# Fitting an antibody to a DUF1353 domain

How can an antibody grip a surface where nonpolar side chains, charges and exposed backbone lie side by side? This site on a DUF1353 domain-containing protein from Rhodobacterales, made mostly of strands and loops, poses that problem: covering nonpolar patches also strips water from polar groups, which then need new partners.

Target sequence: MALDTSWCIKGGSRGYVTTRTVTWHLMWKTSPFVLTIPPGREFESSVPRVLQWIWSPDDPYYLKAALIHDTLLENGSRAFEADAQWRAAALSDHAPPLRTTIAFVAMWARRLGQSALGL

Starting antibody Fv: VH: QVQLQESGAGLVKPSETLSLTCGVAGGSISDYYWSWIRQPPGKGLEWIGEINSSGSTDYNPSLKSRVTISVDTSKSQFSLKLSSVTAADTAVYYCAREDVNIEHKGGFDYWGQGTLVTVSS VL: DIQMTQSPSILSASVGDRVTITCRASQSIYKVLAWYQQKPGKAPTLVIYDASTLHSGVPSRFSGTESGTEFTLTISSLQPDDFATYYCQQLFADHLTFGQGTKLEIK

The predicted pose of the binder on its target:
Amino acid sequence: MALDTSWCIKGGSRGYVTTRTVTWHLMWKTSPFVLTIPPGREFESSVPRVLQWIWSPDDPYYLKAALIHDTLLENGSRAFEADAQWRAAALSDHAPPLRTTIAFVAMWARRLGQSALGL
Amino acid sequence: QVQLQESGAGLVKPSETLSLTCGVAGGSISDYYWSWIRQPPGKGLEWIGEINSSGSTDYNPSLKSRVTISVDTSKSQFSLKLSSVTAADTAVYYCAREDVNIEHKGGFDYWGQGTLVTVSS
Amino acid sequence: DIQMTQSPSILSASVGDRVTITCRASQSIYKVLAWYQQKPGKAPTLVIYDASTLHSGVPSRFSGTESGTEFTLTISSLQPDDFATYYCQQLFADHLTFGQGTKLEIK
Repeated sequence: MALDTSWCIKGGSRGYVTTRTVTWHLMWKTSPFVLTIPPGREFESSVPRVLQWIWSPDDPYYLKAALIHDTLLENGSRAFEADAQWRAAALSDHAPPLRTTIAFVAMWARRLGQSALGL
Repeated sequence: QVQLQESGAGLVKPSETLSLTCGVAGGSISDYYWSWIRQPPGKGLEWIGEINSSGSTDYNPSLKSRVTISVDTSKSQFSLKLSSVTAADTAVYYCAREDVNIEHKGGFDYWGQGTLVTVSS
Repeated sequence: DIQMTQSPSILSASVGDRVTITCRASQSIYKVLAWYQQKPGKAPTLVIYDASTLHSGVPSRFSGTESGTEFTLTISSLQPDDFATYYCQQLFADHLTFGQGTKLEIK
């Protein structure tokens, strides 16, 4: 089984909705810090326009990454921490490692640039 | 064409464990969810639980403490164990395939013919 | 858990009639609903999935519609082969649930 998308469907006001409980261990595999997302959680997969040449918001390899990222930000996690978990979740679904790392670096560079300029 | 067939003992004593196996022919057990459903005589359908080829399970909460579903991908089989049975567990037991993808959930598109399991002393 | 309530429990009709069977979900299930037909002594067979999509081989006289949490199965011109028990099922959440069934019988 290559890519499992049975945990969500297209729908809801944000584009996607979970249909199964998604469990994610923060920081490392088997960590005691567990994010548990019940079914019925609406989420979006959005990609800043300037980054869409790297990956598409509808690319199924990045859907779990989008869910985890969105949930962490809503829970008040730091943006850079959420970006790191985005990368880990994408790799756990076997997203292309080089493309995923380029996307991650681009996300961080964008945030650092915005922070420097948005004073 | 996919075919499902239930097998196992048709008579089980109270307090013992009901055990059934579903054989899957004509298709891959991978890439699908597989379910057990039961129907007491003259009554409606009750979903028991499901499993995928990686062994991930989900169970009906009313039965969860007594249910175990397992899969053997090398034999293209999945199985049901229901412990501590009573007369209320007398039913026709069905196995079924669920087609699932991000665009839709396709329902149970293939069913076994069903096997009656009677719980009687 | 999501409860599925079917109505009516028993529906009497004649060949050629237009019949409707209704199923209501206790919460939003989006479009993730299936309809099954079951004849006595046989396994259920899939009629409709995603609320309105006909399964392969199902006659076009069957149709499904949705409005909010209310779902309908319609048979436009009832045939003798259509007398059976019909079940709806939600497939949206982990704990899949069936409606209690609607028996469609000869008037």

Every structure and outcome here is computed; nothing is measured. Binder residues carry VH or VL and are numbered sequentially along each chain, while unprefixed residues belong to the target. Each trial modifies the baseline, the best design so far, and its replacements carry forward only if they improve on it.

## Trial 1

VH Ile102 in CDR-H3 lies against Cys8, Ile9, Tyr16 and Leu63. VL Tyr30 in CDR-L1 touches Gly12 and Val17 and hydrogen-bonds to Glu42, while VH Ser53 makes no lasting contact. Are VH Ser53 to Thr, VH Ile102 to Lys and VL Tyr30 to Trp together predicted to strengthen binding?

No, it appears weaker, and no reliable pose emerges. Putting a charge against a nonpolar patch is one plausible cost.

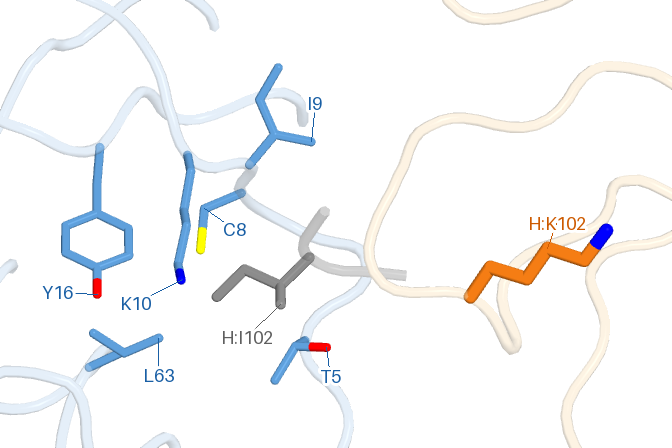
VH Ile102 to Lys is overlaid on the earlier pose near Cys8, Tyr16 and Leu63, with the old side chain gray, the new orange and target residues blue. Throughout, dashed lines are the polar contacts of just the one model drawn; the text follows the consensus of the predictions, so the two can differ.

## Trial 2

VH Tyr33 contacts Ser6 and Arg20, and VL Phe92 covers Val17, Thr19 and Gly40. With VH Tyr33 to Asp, VL Phe92 to His and, beside Glu42, VL Tyr30 to Leu, is predicted binding stronger or weaker?

Much weaker, with no dependable pose. Changing three aromatic contacts at once probably sacrifices too much packing.

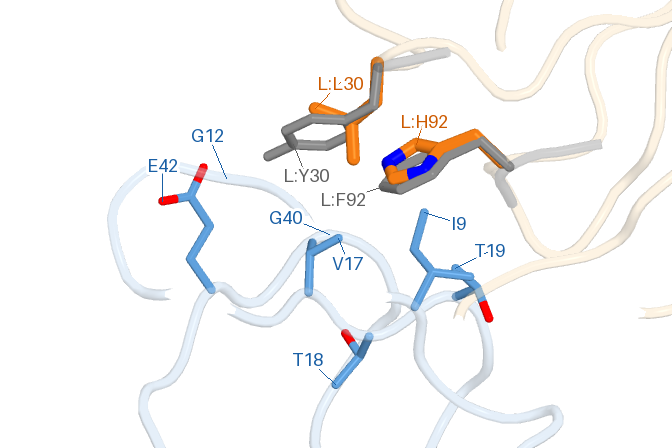
VL Tyr30 to Leu and VL Phe92 to His are overlaid on the earlier pose near Val17, Thr19 and Glu42.

## Trial 3

VH Asp31 has no steady partner, whereas VL Tyr30 bonds to Glu42. Are VH Asp31 to Lys and VL Tyr30 to Leu expected to increase affinity?

No, a decrease is expected. The pose is uncertain, but leucine's inability to make that hydrogen bond may contribute.

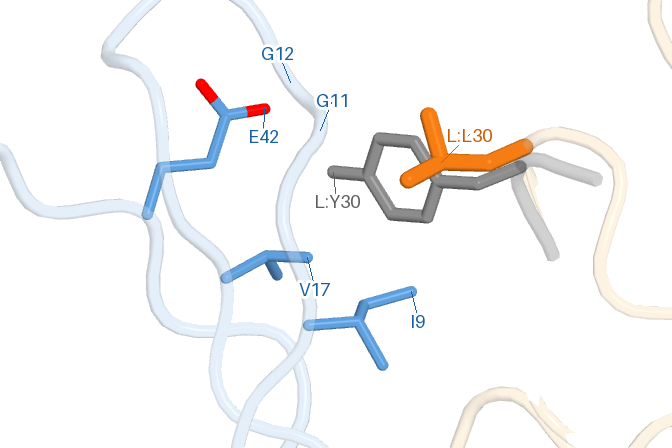
VL Tyr30 to Leu appears beside Gly12, Val17 and Glu42.

## Trial 4

VH Lys105 rests on Thr19, near the like charge of Arg20. In CDR-L3, VL Phe92 covers Val17, Thr19 and Gly40, and VL Ala93 grazes Thr19. Would VH Lys105 to Arg, VL Phe92 to Leu and VL Ala93 to Ser make modelled binding better or worse?

Better, and all three enter the baseline. The arginine hydrogen-bonds to the Thr19 backbone, the leucine retains Thr19 and Gly40, and the serine brushes Thr19 and Pro39. The new bond may help, though no replacement is tested alone.

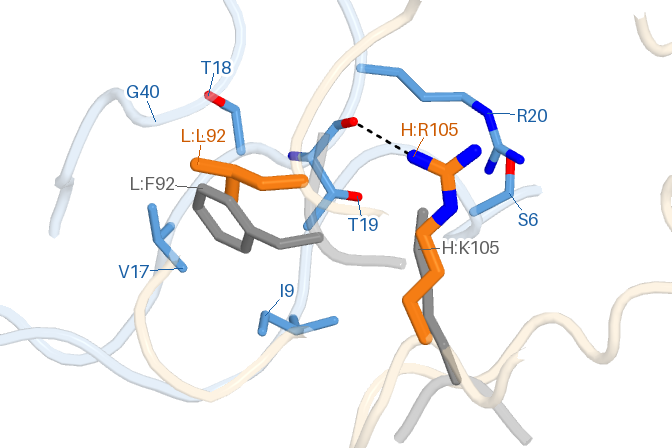
VL Phe92 to Leu and VH Lys105 to Arg appear with Thr19, Arg20 and Gly40.

## Trial 5

VH Val100 sits against Ser6, and VL Ser93 skims Thr19 and Pro39. What do VH Val100 to Ser and VL Ser93 to Tyr do to predicted binding?

Nothing notable, so neither is kept. The serine still meets Ser6 and the tyrosine covers Pro39 and Gly40, but VH Tyr33 loses its hydrogen bond to Ser6. Gains and losses may cancel.

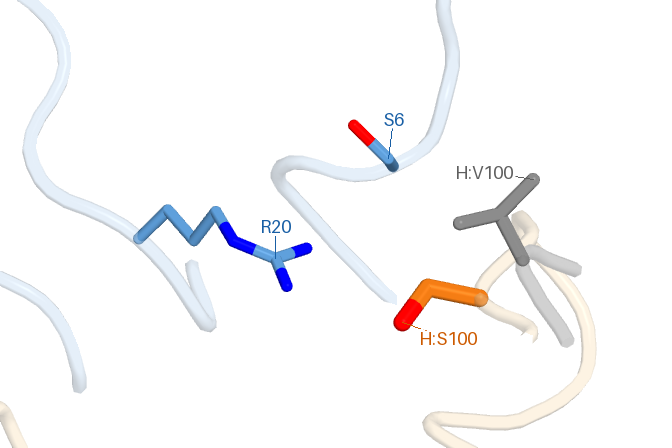
VH Val100 to Ser appears beside Ser6 and Arg20.

## Trial 6

VH Val100 touches Ser6, while VL Tyr30 meets Gly12, Val17 and Glu42. Are VH Val100 to Tyr and VL Tyr30 to Lys predicted to tighten binding?

No, it appears far weaker, without a reliable pose. Either added bulk in CDR-H3 or the lost ring in CDR-L1 could be responsible.

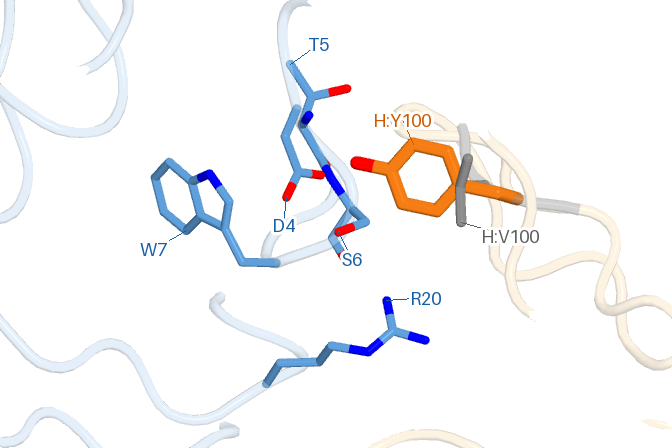
VH Val100 to Tyr is overlaid on the earlier pose near Thr5 and Ser6.

## Trial 7

VH Phe108 in CDR-H3 has no lasting target contact. Does VH Phe108 to Leu make computed binding stronger or weaker?

Neither, and the baseline stands. The leucine also stays off the target. A salt bridge appears between VH Asp58 and Arg20, without evident benefit.

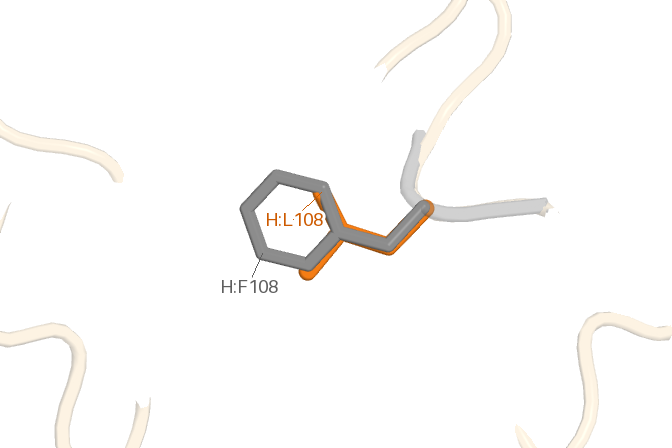
VH Phe108 to Leu is shown, with no target residue close enough to draw.

## Trial 8

VL Leu91 and VL Ser93 both graze Thr19, the latter also Pro39. Are VL Leu91 to His and VL Ser93 to Val expected to raise affinity?

No, a large decrease is expected. The histidine makes no steady contact, the valine rests on Pro39, and VH Arg105 trades its Thr19 backbone bond for other contacts. These shifts do not readily explain so large a loss.

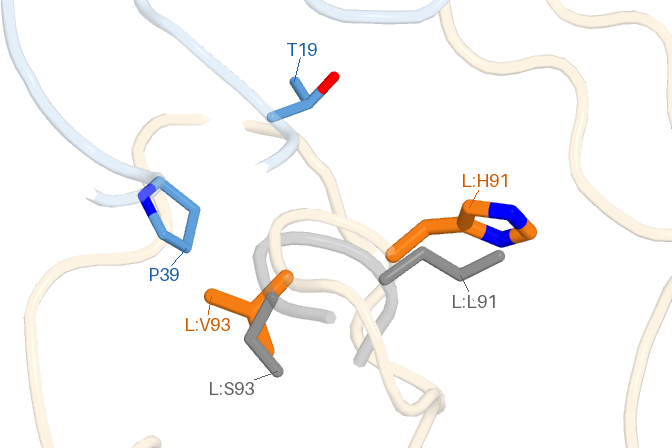
VL Ser93 to Val and VL Leu91 to His appear with Thr19 and Pro39.

## Trial 9

VH Asp58 in CDR-H2 has no steady target partner in the baseline. Would VH Asp58 to Asn make predicted binding better or worse?

Better, so it joins the baseline. The asparagine only brushes Arg20, while VH Ile102 regains Leu63 and VH Tyr33 loses its Ser6 hydrogen bond. The gain belongs to this replacement, but the contacts leave its cause unclear.

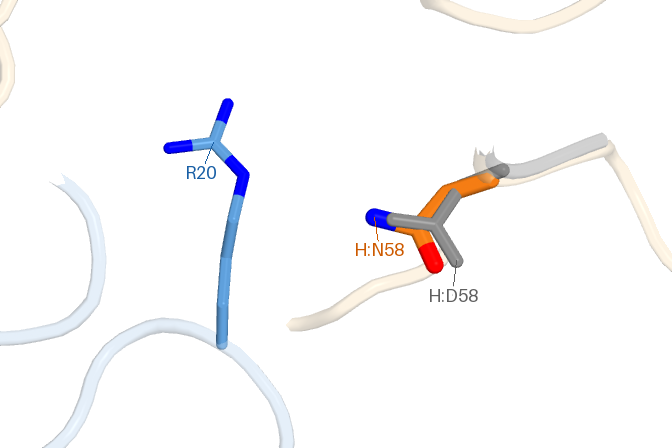
VH Asp58 to Asn appears beside Arg20.

## Trial 10

VH Arg105 bonds to the Thr19 backbone, VL Tyr30 bonds to Glu42, and VL Val32 grazes Ile9. What do VH Arg105 to Leu, VL Tyr30 to Ala and VL Val32 to Leu do to modelled binding?

They weaken it greatly. Both leucines reach Ile9, but the alanine has no steady partner and VH Ile102 leaves Cys8 and Leu63. The added nonpolar contact apparently cannot repay the lost bonds and packing.

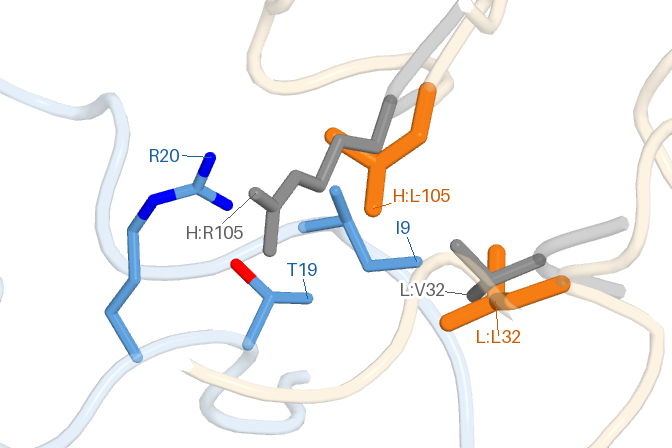
VH Arg105 to Leu and VL Val32 to Leu appear with Ile9, Thr19 and Arg20.

## Trial 11

VH Ile102 nestles among Thr5, Cys8, Tyr16 and Leu63 and pairs backbones with Lys10. VL Leu91 skims Thr19. Are VH Ile102 to Asp and VL Leu91 to Phe predicted to strengthen binding?

No, it appears weaker. The aspartate merely grazes Thr5, losing the backbone bond, while the phenylalanine still skims Thr19. A carboxylate probably prefers water to this nonpolar patch.

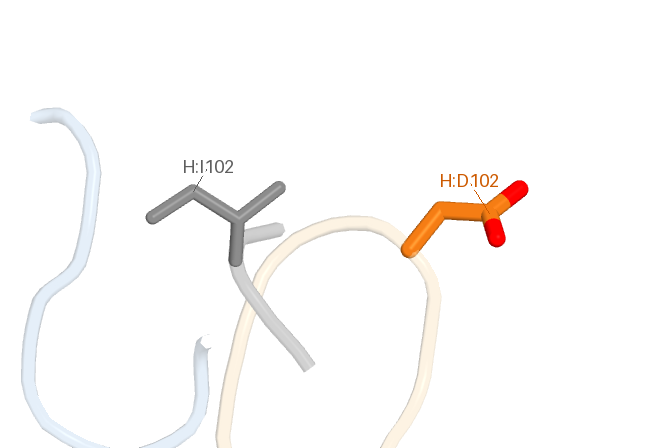
VH Ile102 to Asp is shown with the old binder overlaid on the new pose and no target residue close enough to draw.

## Trial 12

VL Asp94 hydrogen-bonds to both the backbone and side chain of Thr21. With VL Asp94 to Met, is predicted binding stronger or weaker?

Much weaker, and no dependable pose remains. Methionine cannot match a carboxylate as a hydrogen-bond acceptor, which suggests that these bonds anchor CDR-L3.

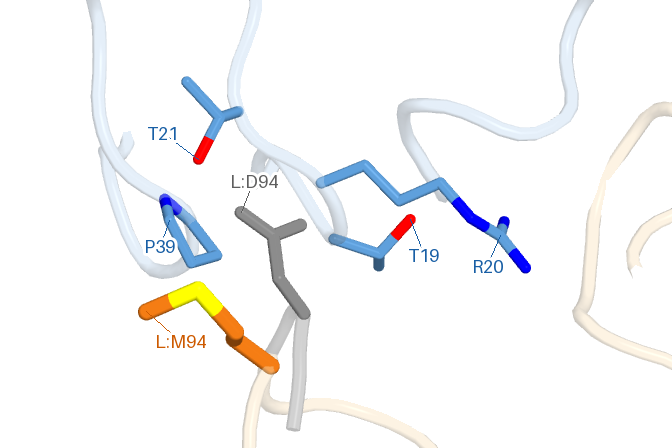
VL Asp94 to Met appears near Arg20 and Thr21.

## Trial 13

VH Ile102 occupies the patch around Tyr16, and VL Leu92 covers Thr19 and Gly40. Are VH Ile102 to Leu and VL Leu92 to Val expected to increase affinity?

No, a decrease is expected. The new leucine preserves most packing and the Lys10 backbone bond, but the valine makes only glancing contacts. Its shorter reach may be the cost.

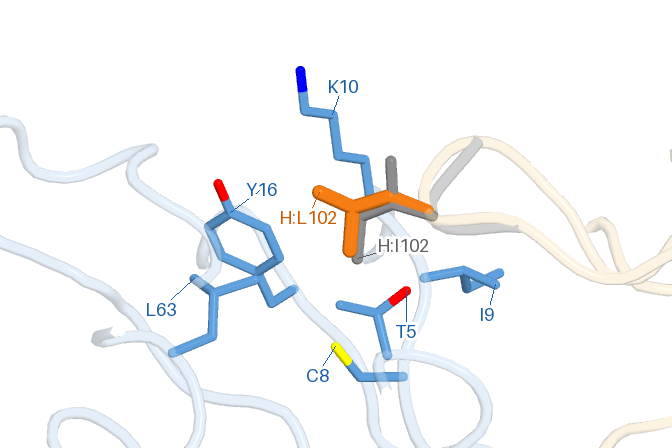
VH Ile102 to Leu appears among Cys8, Lys10, Tyr16 and Leu63.

## Trial 14

VH Asn58 brushes Arg20, and VL Lys31 lightly touches Ile9 and Lys10. Would VH Asn58 to Asp and VL Lys31 to Leu make computed binding better or worse?

Far worse. Neither new residue holds a target contact. Undoing trial 9 probably contributes, but such faint contacts hardly explain the size of the drop.

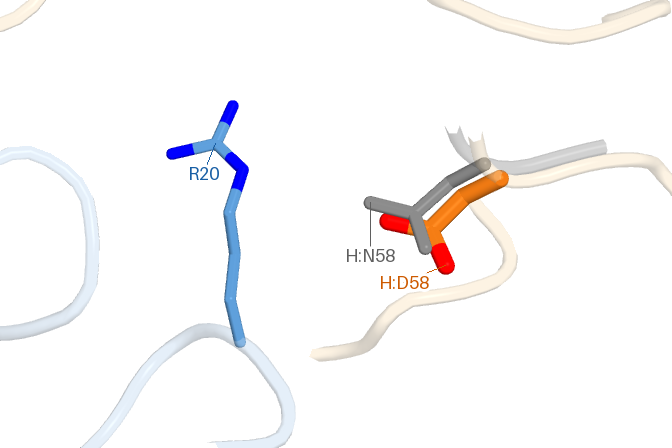
VH Asn58 to Asp appears beside Arg20.

## Trial 15

VH Ile102 lies by Tyr16, VH Arg105 bonds to Thr19, and VL Lys31 grazes Ile9 and Lys10. What do VH Ile102 to Leu, VH Arg105 to Pro and VL Lys31 to Gln do to predicted binding?

It holds steady, as does the baseline. The leucine fills the same patch, the proline meets Ile9, and the glutamine hydrogen-bonds to the Lys10 backbone, perhaps offsetting the lost Thr19 bond.

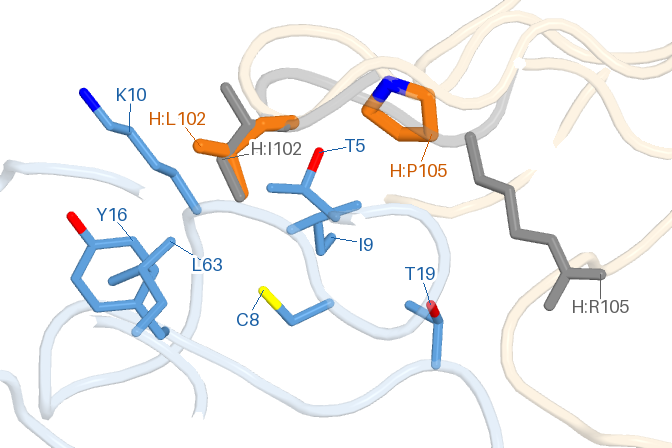
VH Ile102 to Leu and VH Arg105 to Pro appear with Ile9, Tyr16 and Thr19.

## Trial 16

VH Tyr33 rests on Ser6 and Arg20, and VL Tyr30 on Gly12, Val17 and Glu42. Are VH Tyr33 to Phe and VL Tyr30 to Arg predicted to tighten binding?

No, it appears far weaker, with no reliable pose. A positive charge offered to Glu42 may be a poor substitute for tyrosine's ring and hydroxyl, though the VH replacement could also matter.

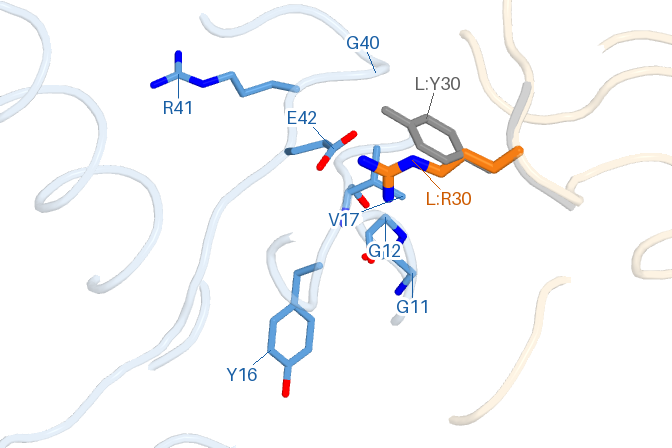
VL Tyr30 to Arg is overlaid on the earlier pose near Gly12, Val17 and Glu42.

## Trial 17

VH Asn52 in CDR-H2 lacks a steady partner, and VH Val100 touches Ser6. With VH Asn52 to Lys and VH Val100 to Tyr, is modelled binding stronger or weaker?

Stronger, and both are kept. The lysine forms a salt bridge with Asp4 and a hydrogen bond with Ser6, while the tyrosine covers Thr5 and Ser6. VH Arg105 moves its backbone partner from Thr19 to Ser6. A broader hold on this loop probably helps, and the result points to VL Tyr30 to Lys as the likelier problem in trial 6.

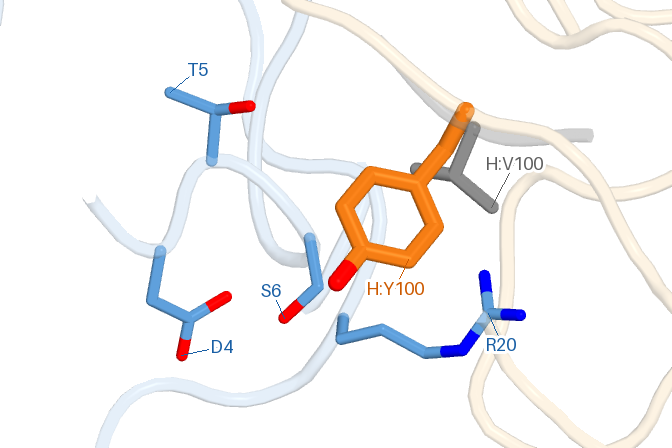
VH Val100 to Tyr appears with Asp4, Thr5 and Ser6.

## What this target wants

The best design combines the replacements of trials 4, 9 and 17. It is predicted to bind far better than the start, with moderate confidence in its interface.

Final sequence: VH: QVQLQESGAGLVKPSETLSLTCGVAGGSISDYYWSWIRQPPGKGLEWIGEIKSSGSTNYNPSLKSRVTISVDTSKSQFSLKLSSVTAADTAVYYCAREDYNIEHRGGFDYWGQGTLVTVSS VL: DIQMTQSPSILSASVGDRVTITCRASQSIYKVLAWYQQKPGKAPTLVIYDASTLHSGVPSRFSGTESGTEFTLTISSLQPDDFATYYCQQLLSDHLTFGQGTKLEIK

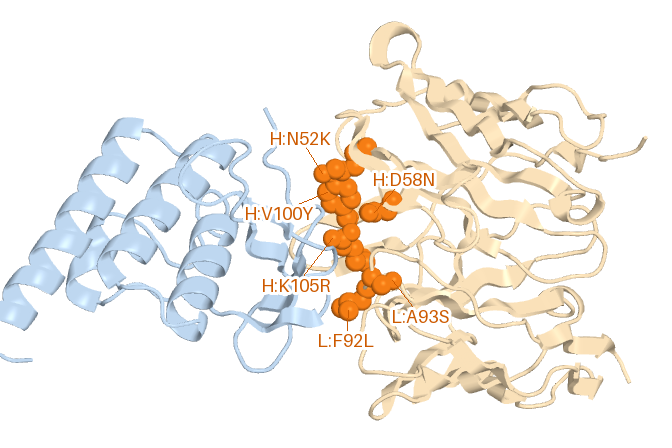
The final complex shows the target pale blue, the binder pale orange and side chains that differ from the start as orange spheres.

The predictions favor a branched nonpolar side chain at VH 102, lying against Cys8, Ile9, Tyr16 and Leu63 while its backbone pairs with Lys10. They also favor VL Asp94 bonding to Thr21 and VL Tyr30 spanning Val17 and Glu42. Every variant lacking that tyrosine fares worse, although each carries other replacements.

Around these anchors, the favored design matches charges: VH Glu50 and VH Glu98 with Arg20, VH Glu103 with Lys10, and VH Lys52 with Asp4. VH Tyr33 and VH Tyr100 cover Ser6, VH Arg105 bonds to Ser6 and Thr19, and VL Leu92 reaches Val17 and Thr19. Neutral asparagine is preferred to aspartate at VH 58.

The predictions argue against methionine at VL 94 and, less directly, against a charge at VH 102, losing the tyrosine at VL 30, shortening VL 92 to valine, or combining VL His91 with VL Val93.